# Reshaping a nanobody against an Immunity 53 family protein

The target, an Immunity 53 family protein from Xanthocytophaga: MNVLKWLEDWYANECNGDWEHGFGIKIETLDNPVWNVTIDLEETALEDVVIPYQYFEKQEGDFYGFKIENKQYNAFGDPSKLEFLLLNFQKIVEDTIRGPEM

The starting nanobody: QVQLVESGGGLVQAGGSLRLSCAASGSVSRLYGSGWYRQAPGKQRELVAAIFDNSDADYADSVKGRFTLSRDNAKNTVYLQMNSLKPEDTAVYYCNVLSSGFYWGQGTQVTVSS

Predicted complex (target, then binder):
């Protein structure tokens, strides 16, 4: 499944007439450069999930990091990582709802 | 642009303490996250301690209970208090911040002699 279509469906399902007025998804670029992804998790299936900060660097210019704490998914990565950061979020959602896949 | 200046490194005997400081200057906006990483010769850079947006600090297992991360938001400065230092803590320590961008300091050497 295309992760962008999955994210659209996830967002649409979280919209209930209330959530979307205070919470949302932010995808932006920051200097140096990096992708920065912020997804609010209040009142979602991930509201109580906590994942301590993880950082991975294979070599200079090949890196990403993420955490879930305080009801927010925060992730960042080098310019080649946007799809990966969204796929990482999708896997966490799916593991939370159905448990880890085989 | 954000400039990072690390200080507080040096040579110390095993069991000793050091306090690293990382002062951010320039166009500093909201500070999403900040922390310390280290790289020993021939190894990949690894997380030591980091804190994001009103979260509790996250620590590498090898430093838990010995190192404490703190912030002074008024001074745009992050500190690493390093206690009970061991020879295996010898590395170049890098400050990193995520704010208007993802910035690294130049690094400060910490050497722990046995």
């Amino acid at each position: 499944m295309n992760v962008l279509k999955w994210l659209e469906d996830w967002y649409a399902n979280e919209c209930n007439g209330d959530w979307e007025h205070g919470f949302g998804i932010k995808i932006e670029t920051l200097d140096n450069p990096v992708w920065n992804v912020t997804i609010d998790l209040e009142e979602t299936a991930l509201e109580d999930v906590v994942i301590p900060y993880q950082y991975f660097e294979k070599q200079e210019g090949d890196f990403y990091g993420f955490k879930i704490e305080n009801k927010q998914y925060n992730a960042f990565g080098d310019p080649s990582k946007l799809e990966f950061l969204l796929l990482n979020f999708q896997k966490i959602v799916e593991d939370t709802i159905r448990g880890p896949e085989m | 642009q954000v400039q990072l200046v690390e200080s507080g490194g040096g040579l110390v005997q095993a069991g000793g303490s050091l306090r690293l400081s990382c002062a951010a200057s320039g166009s500093v906006s909201r500070l999403y996250g900040s922390g310390w990483y280290r790289q020993a010769p021939g190894k990949q850079r690894e997380l030591v301690a980091a804190i994001f947006d009103n979260s509790d600090a996250d620590y590498a297992d090898s430093v838990k209970g010995r190192f404490t991360l703190s912030r002074d938001n008024a001074k745009n400065t992050v500190y690493l208090q390093m206690n009970s230092l061991k020879p295996e803590d010898t590395a170049v320590y890098y400050c990193n911040v995520l704010s208007s961008g993802f910035y690294w300091g130049q690094g400060t050497q910490v050497t722990v002699s046995s």

The site lay mainly on the target's strands. The binder's CDR2 and framework gathered around the target's Tyr53, near its Lys67 and Glu69, while CDR3 paired with the backbone of its Asp31. Residues are numbered sequentially along each chain, not by an antibody scheme. All structures and binding outcomes here were computed, not measured.

## 1. G101R and Y103G

Relative to the starting design, G101R with Y103G greatly weakened the predicted association. The binder's Gly101 had grazed the target's Leu30 and Asp31, and its Tyr103 had packed against and hydrogen-bonded to Asp31. No reliable pose emerged. Crowding by arginine or loss of the ring could have been responsible.

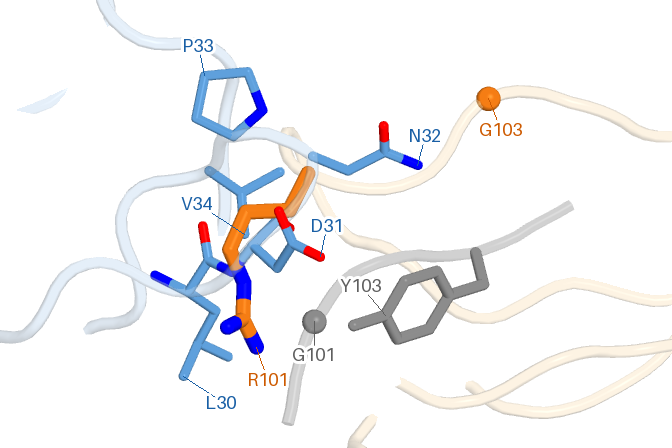
G101R and Y103G overlaid on the earlier pose near target Leu30 and Asp31, with old side chains gray, new ones orange and target residues blue. The close-ups each come from a single predicted structure, whose polar contacts are dashed; the text goes by what most predictions agree on, which may be fewer bonds.

## 2. D58A

After D58A, the binder was expected to bind more loosely. Its Asp58 had packed against the target's Pro52 and Tyr53 and formed a salt bridge with Lys67, despite lying near the like-charged Glu69. Alanine offered neither the charge nor the reach, which may explain why its placement was uncertain.

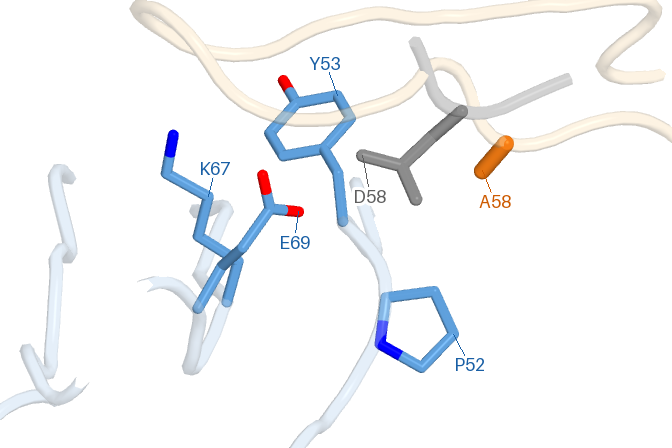
D58A beside target Pro52, Tyr53, Lys67 and Glu69.

## 3. G33N

For G33N, predicted binding improved greatly, and this mutant became the current lead. In CDR1, Gly33 had made no steady contact, and Asn33 only brushed the target's Phe76. However, the binder's neighboring Tyr32 now hydrogen-bonded to the target's Glu28 and packed on Leu30, suggesting that replacing a flexible glycine had repositioned the loop. The gain came even though binder Arg30 approached the like-charged target Lys26 and binder Asp58 lost its salt bridge.

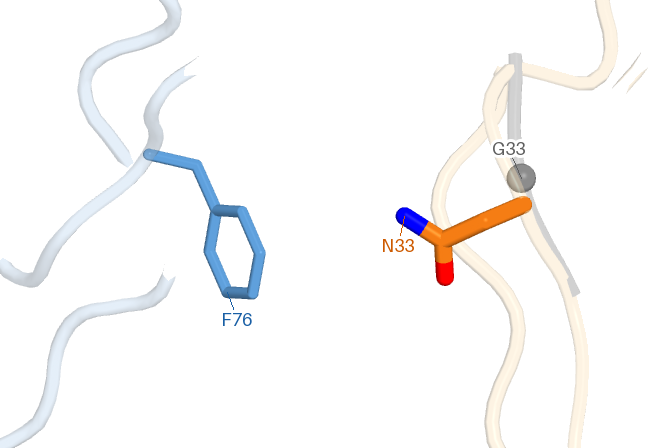
G33N beside target Phe76.

## 4. F52W

Versus the current lead, F52W was predicted to bind worse. The larger CDR2 ring kept phenylalanine's packing on the target's Tyr53 and Lys67 and also reached Asn74, while binder Asp56 gained a salt bridge to Lys67. But binder Asp58 lost its packing on the target's Pro52 and a hydrogen bond to the Tyr53 backbone. In this setting, the extra bulk may have displaced a useful neighbor.

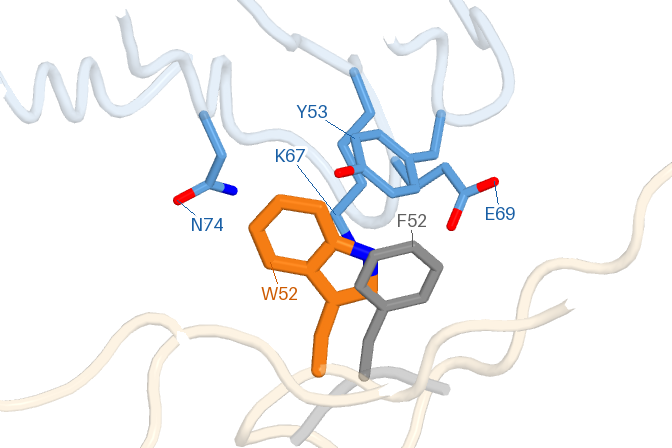
F52W among target Tyr53, Lys67, Glu69 and Asn74.

## 5. N54P and D56G

The computed effect of N54P with D56G was a large decrease in binding. The binder's Asn54 had skimmed the target's Asn70, and its Asp56 had sat near the like-charged Glu69. Removing that repulsion might have helped, but proline restricts the backbone and glycine loosens it, so together they may have distorted CDR2. The mutant found no dependable pose.

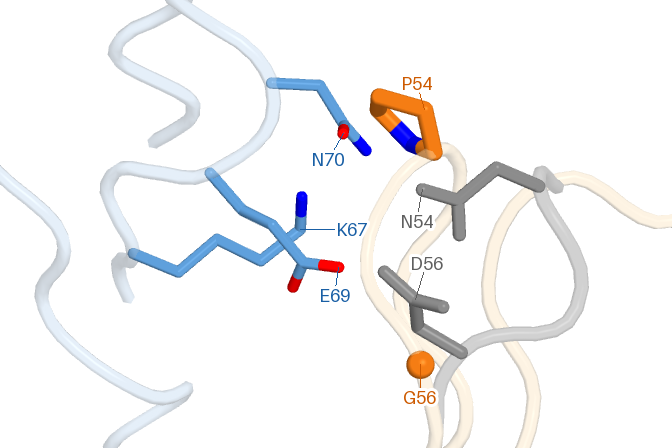
N54P and D56G overlaid on the earlier pose near target Lys67, Glu69 and Asn70.

## 6. F52W and D56I

Relative to the current lead, F52W with D56I strengthened the predicted association, and both swaps were kept. The binder's Trp52 packed on the target's Tyr53, Lys67, Asn74 and now Phe76. Its Ile56 only grazed Lys67 and Glu69, but removed a negative charge beside the latter. Binder Asp58 regained its salt bridge, and the backbone of binder Asn54 hydrogen-bonded to the target's Asn70. Since F52W alone had fared worse, D56I made the difference here, although isoleucine was never tested without tryptophan.

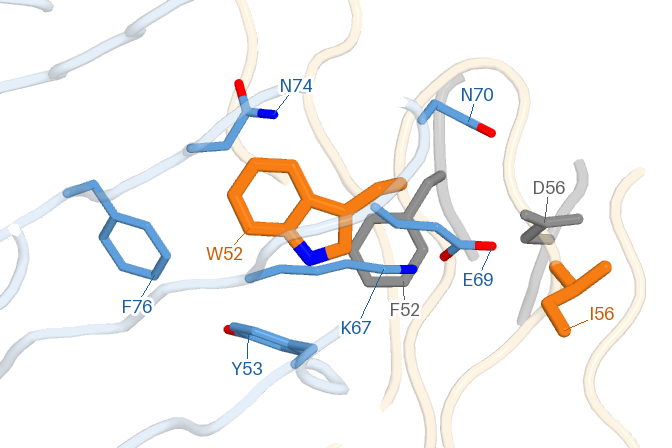
F52W and D56I beside target Tyr53, Lys67, Glu69, Asn74 and Phe76.

## 7. Y32S and L98Y

After Y32S and L98Y, the binder was expected to bind far more loosely. Its Tyr32 and Leu98 had both packed on the target's Leu30, with Tyr32 also bonding to Glu28 and Leu98 touching Phe76. Serine was probably too short, and tyrosine possibly too bulky, but without a trustworthy pose or separate mutants neither could be singled out.

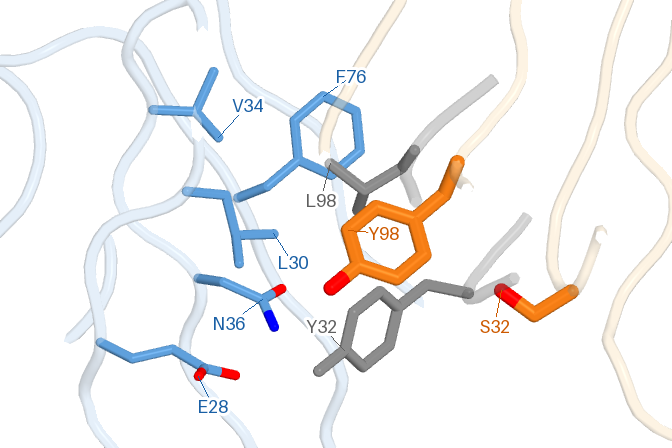
Y32S and L98Y overlaid on the earlier pose near target Glu28, Leu30 and Phe76.

## 8. D58K and G101L

For D58K with G101L, predicted binding worsened sharply. The first swap replaced the binder's salt-bridge partner for target Lys67 with a like charge. The second added bulk where glycine had lain beside the target's Leu30 and Asp31. Either could explain the failure to settle into a pose.

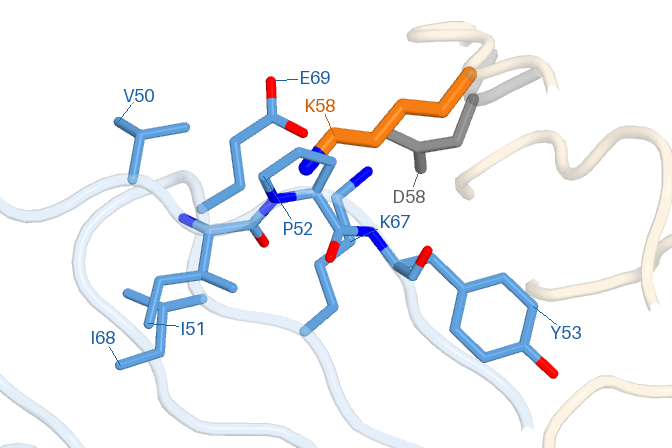
D58K overlaid on the earlier pose near target Tyr53, Lys67 and Glu69.

## 9. I56G

Versus the current lead, I56G was predicted to bind better, and it was carried forward. Isoleucine had made only glancing contact, whereas the backbone of Gly56 hydrogen-bonded to the target's Lys67, and binder Ser55 packed on Glu69. Glycine may have allowed a more favorable turn. In hindsight this cast suspicion on proline in mutant 5, though the surrounding sequence had since changed.

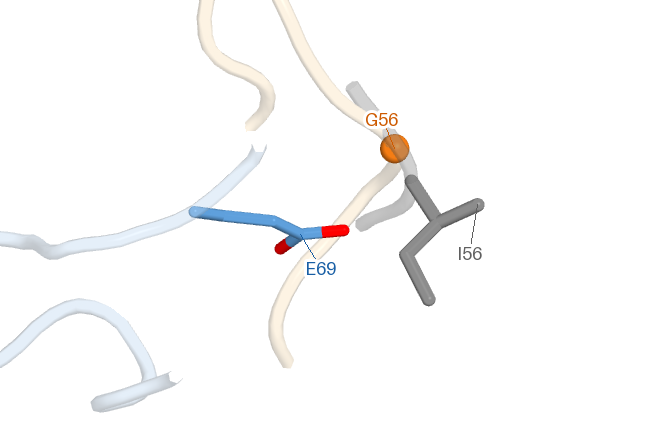
I56G beside target Glu69.

## 10. F102W and Y103H

The computed effect of F102W with Y103H was a large decrease in binding, with no credible pose. The binder's Phe102 had nestled against the target's Val34, Phe63 and Phe76, while its backbone bonded to Asp31 and Asn32. Tryptophan may have overfilled that hydrophobic patch, or histidine may have failed to reproduce binder Tyr103's contacts with Asp31 and Asn32.

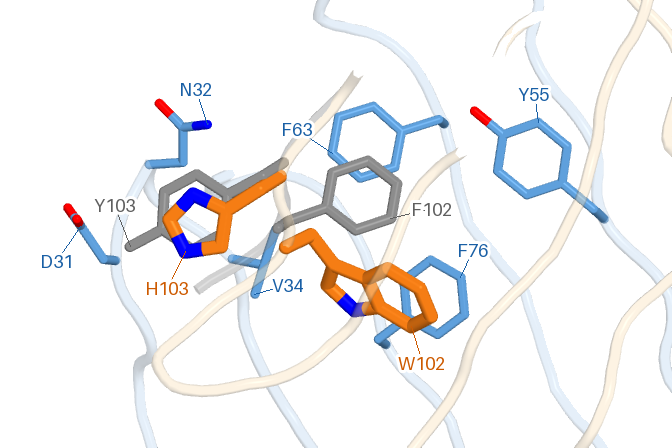
F102W and Y103H overlaid on the earlier pose near target Asp31, Val34, Phe63 and Phe76.

## 11. S55T and L98H

Relative to the current lead, S55T with L98H left the predicted association essentially unaltered, and neither swap was kept. Like serine, binder Thr55 hydrogen-bonded to the target's Lys67 and packed on Glu69. Binder His98 stayed against the target's Phe76 but traded leucine's packing on Leu30 for a hydrogen bond to Asn36. Elsewhere, binder Arg30 gained a salt bridge to target Glu28, and binder Trp52 lost touch with Phe76. Polar gains apparently balanced packing losses.

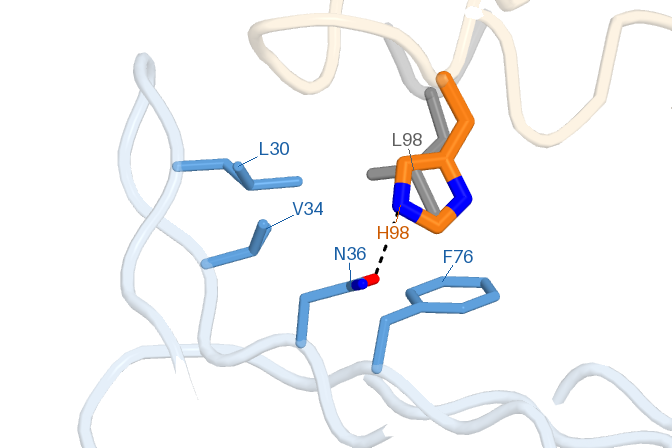
L98H among target Leu30, Val34, Asn36 and Phe76.

## 12. F102H and Y103S

After F102H and Y103S, the binder was expected to bind much more loosely. Histidine offered a more polar ring to the target's Val34, Phe63 and Phe76, and serine lacked tyrosine's broad surface for packing on Asp31 and Asn32. No convincing pose was found, plausibly because CDR3 had lost its nonpolar support.

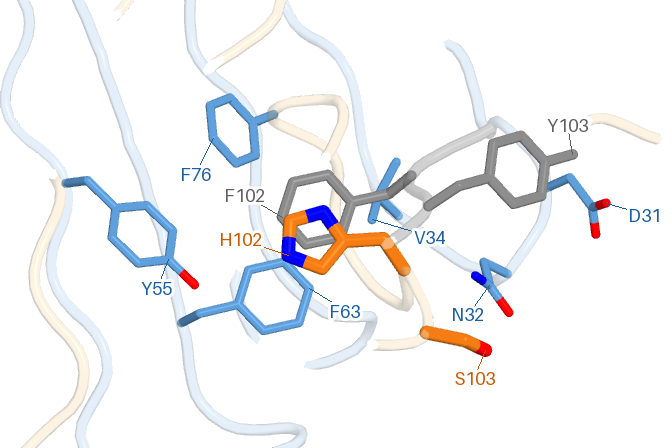
F102H and Y103S overlaid on the earlier pose near target Asp31, Val34, Phe63 and Phe76.

## 13. D58W and F102S

For D58W with F102S, predicted binding worsened greatly, and the pose was unresolved. Tryptophan put a large neutral ring in place of the carboxylate facing target Lys67, while serine removed the ring lying on target Val34, Phe63 and Phe76. With both regions disturbed, the loss could not be apportioned.

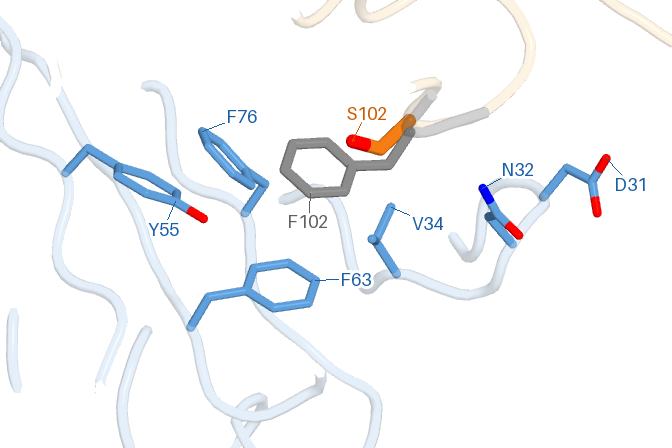
F102S overlaid on the earlier pose near target Val34, Phe63 and Phe76.

## 14. Y32F

Versus the current lead, Y32F was predicted to bind far worse. Removing the hydroxyl abolished this residue's hydrogen bond to the target's Glu28. The ring still packed on Leu30 and reached Asn36 and Phe76, but the whole binder shifted, and its framework Tyr37 and Gln44 lost hydrogen bonds to the target's Tyr53 and Lys58 backbone, respectively. The hydroxyl therefore seemed to help fix the binder's orientation.

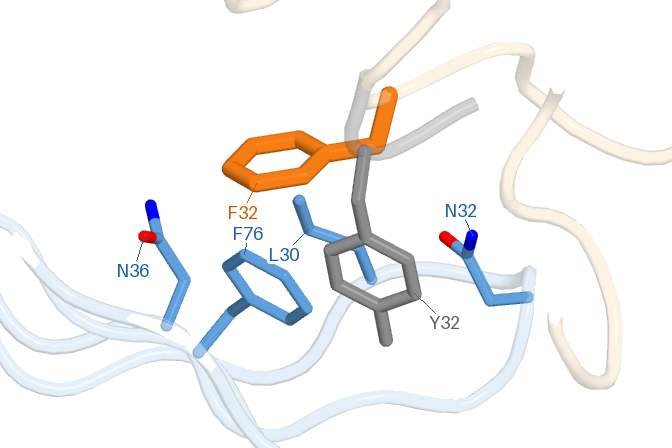
Y32F, with the old binder overlaid on the new pose, near target Leu30, Asn32, Asn36 and Phe76.

## 15. W52H and N54Y

The computed effect of W52H with N54Y was a steep decrease in binding, leaving no reliable pose. Histidine was probably too small to span the target's Tyr53, Lys67, Asn74 and Phe76 as tryptophan had. Tyrosine may also have disrupted the hydrogen bonds from binder Asn54 to the target's Asn70 and Gln72.

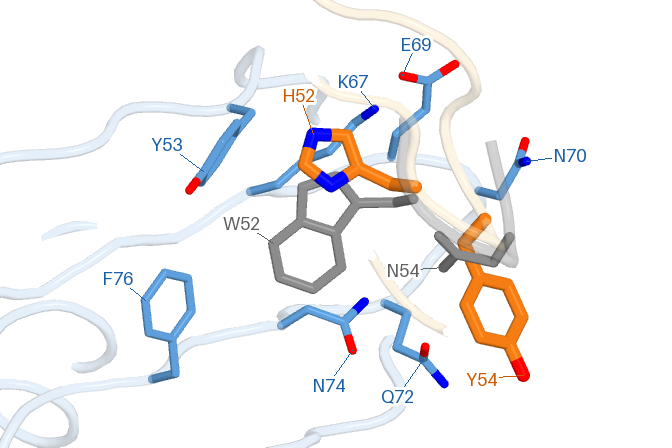
W52H and N54Y overlaid on the earlier pose near target Tyr53, Lys67, Asn70, Gln72 and Phe76.

## 16. G56S

Relative to the current lead, G56S greatly weakened the predicted association. Serine hydrogen-bonded to the target's Lys67, as glycine's backbone had, but its neighbors suffered. Binder Asn54 lost its backbone bond to target Asn70, and binder Ser55 lost its hold on Lys67 and Glu69. This again suggested that glycine suited the turn, although size alone could not explain why isoleucine had been less costly.

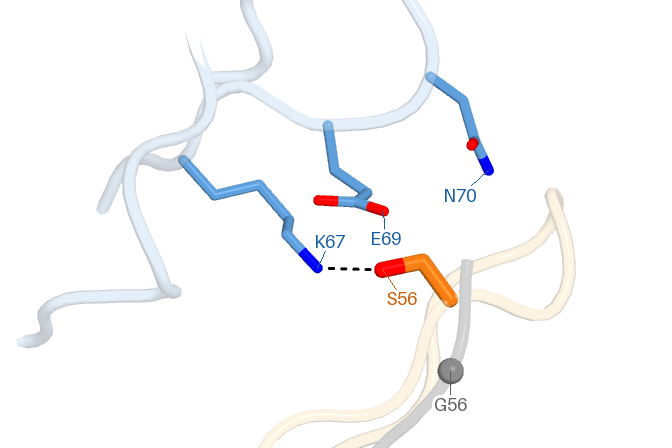
G56S beside target Lys67, Glu69 and Asn70.

## 17. S55Y

After S55Y, the binder was expected to bind more loosely. Its Ser55 had bonded to the target's Lys67 and packed on Glu69. Tyrosine instead packed against and bonded to target Asn70, and binder Asn54 lost its backbone bond there. Given the tolerance of threonine in mutant 11, this position appeared to prefer a small hydroxyl-bearing side chain.

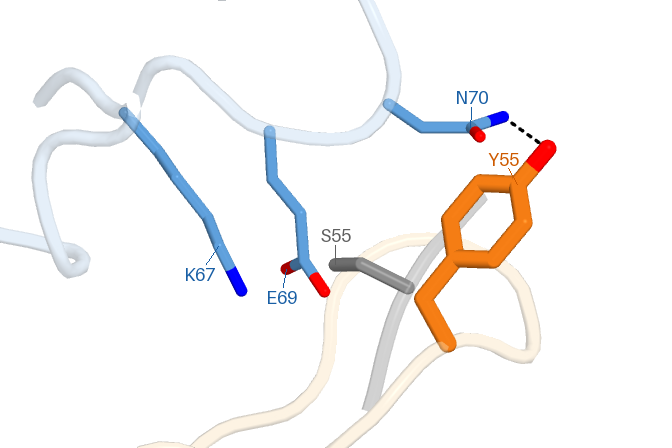
S55Y beside target Lys67, Glu69 and Asn70.

## 18. R30Y

For R30Y, predicted binding held about level, so the current lead stayed. The binder's Arg30 had lain near the like-charged target Lys26, and tyrosine made no steady contact. Removing the repulsion brought no clear benefit, perhaps because it was weak at this edge of the interface.

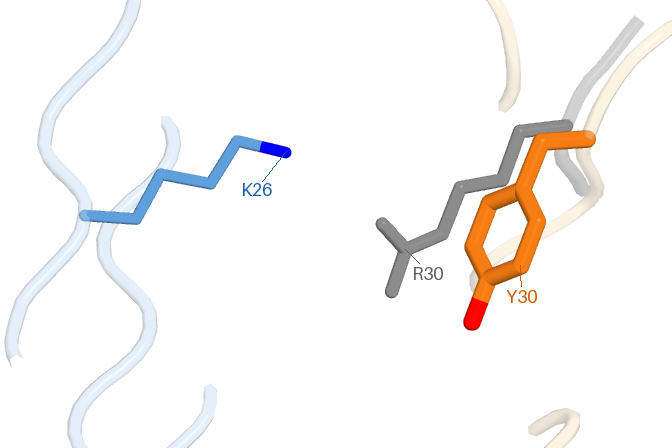
R30Y beside target Lys26.

## What the target wanted from a binder

The best design was mutant 9, which carried G33N, F52W and D56G. It had a confidently modelled interface and was predicted to bind far better than the start.

Its sequence: QVQLVESGGGLVQAGGSLRLSCAASGSVSRLYNSGWYRQAPGKQRELVAAIWDNSGADYADSVKGRFTLSRDNAKNTVYLQMNSLKPEDTAVYYCNVLSSGFYWGQGTQVTVSS

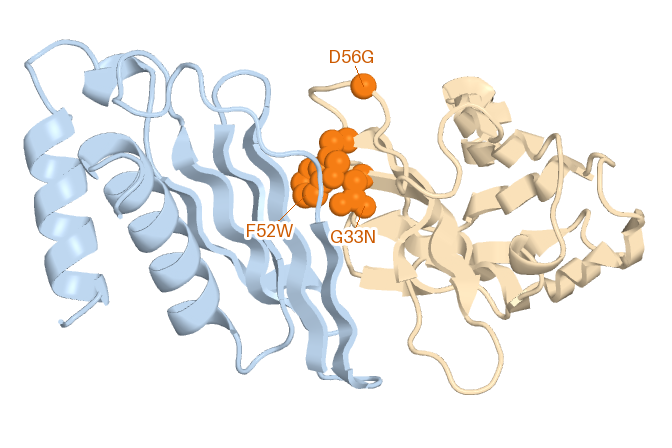
The final complex, with the target pale blue, the binder pale orange and side chains that differ from the start as orange spheres.

In CDR1, the predictions favored Tyr32, with its hydroxyl on the target's Glu28, and Asn33 beside it. In CDR2, they favored Trp52 across the target's Tyr53, Lys67, Asn74 and Phe76, but only once binder Asp56 had been replaced. The binder did best with glycine at 56, a small hydroxyl-bearing residue at 55 and aspartate at 58, all facing target Lys67.

The binder's framework Tyr37, Arg45 and Leu47 held the target's Tyr53, Tyr55 and Glu57, but were never varied. Its Phe102 covered the target's hydrophobic Val34, Phe63 and Phe76, and its Tyr103 engaged Asp31. Every mutant altering these CDR3 rings, Gly101 or Asn54 fared much worse, though always with a second swap present.

The predictions argued against removing the binder's Tyr32 hydroxyl or Asp58 carboxylate, placing a bulky ring at 55, or giving position 56 a side chain. They favored swaps that left neighboring contacts intact over those that merely added contacts of their own.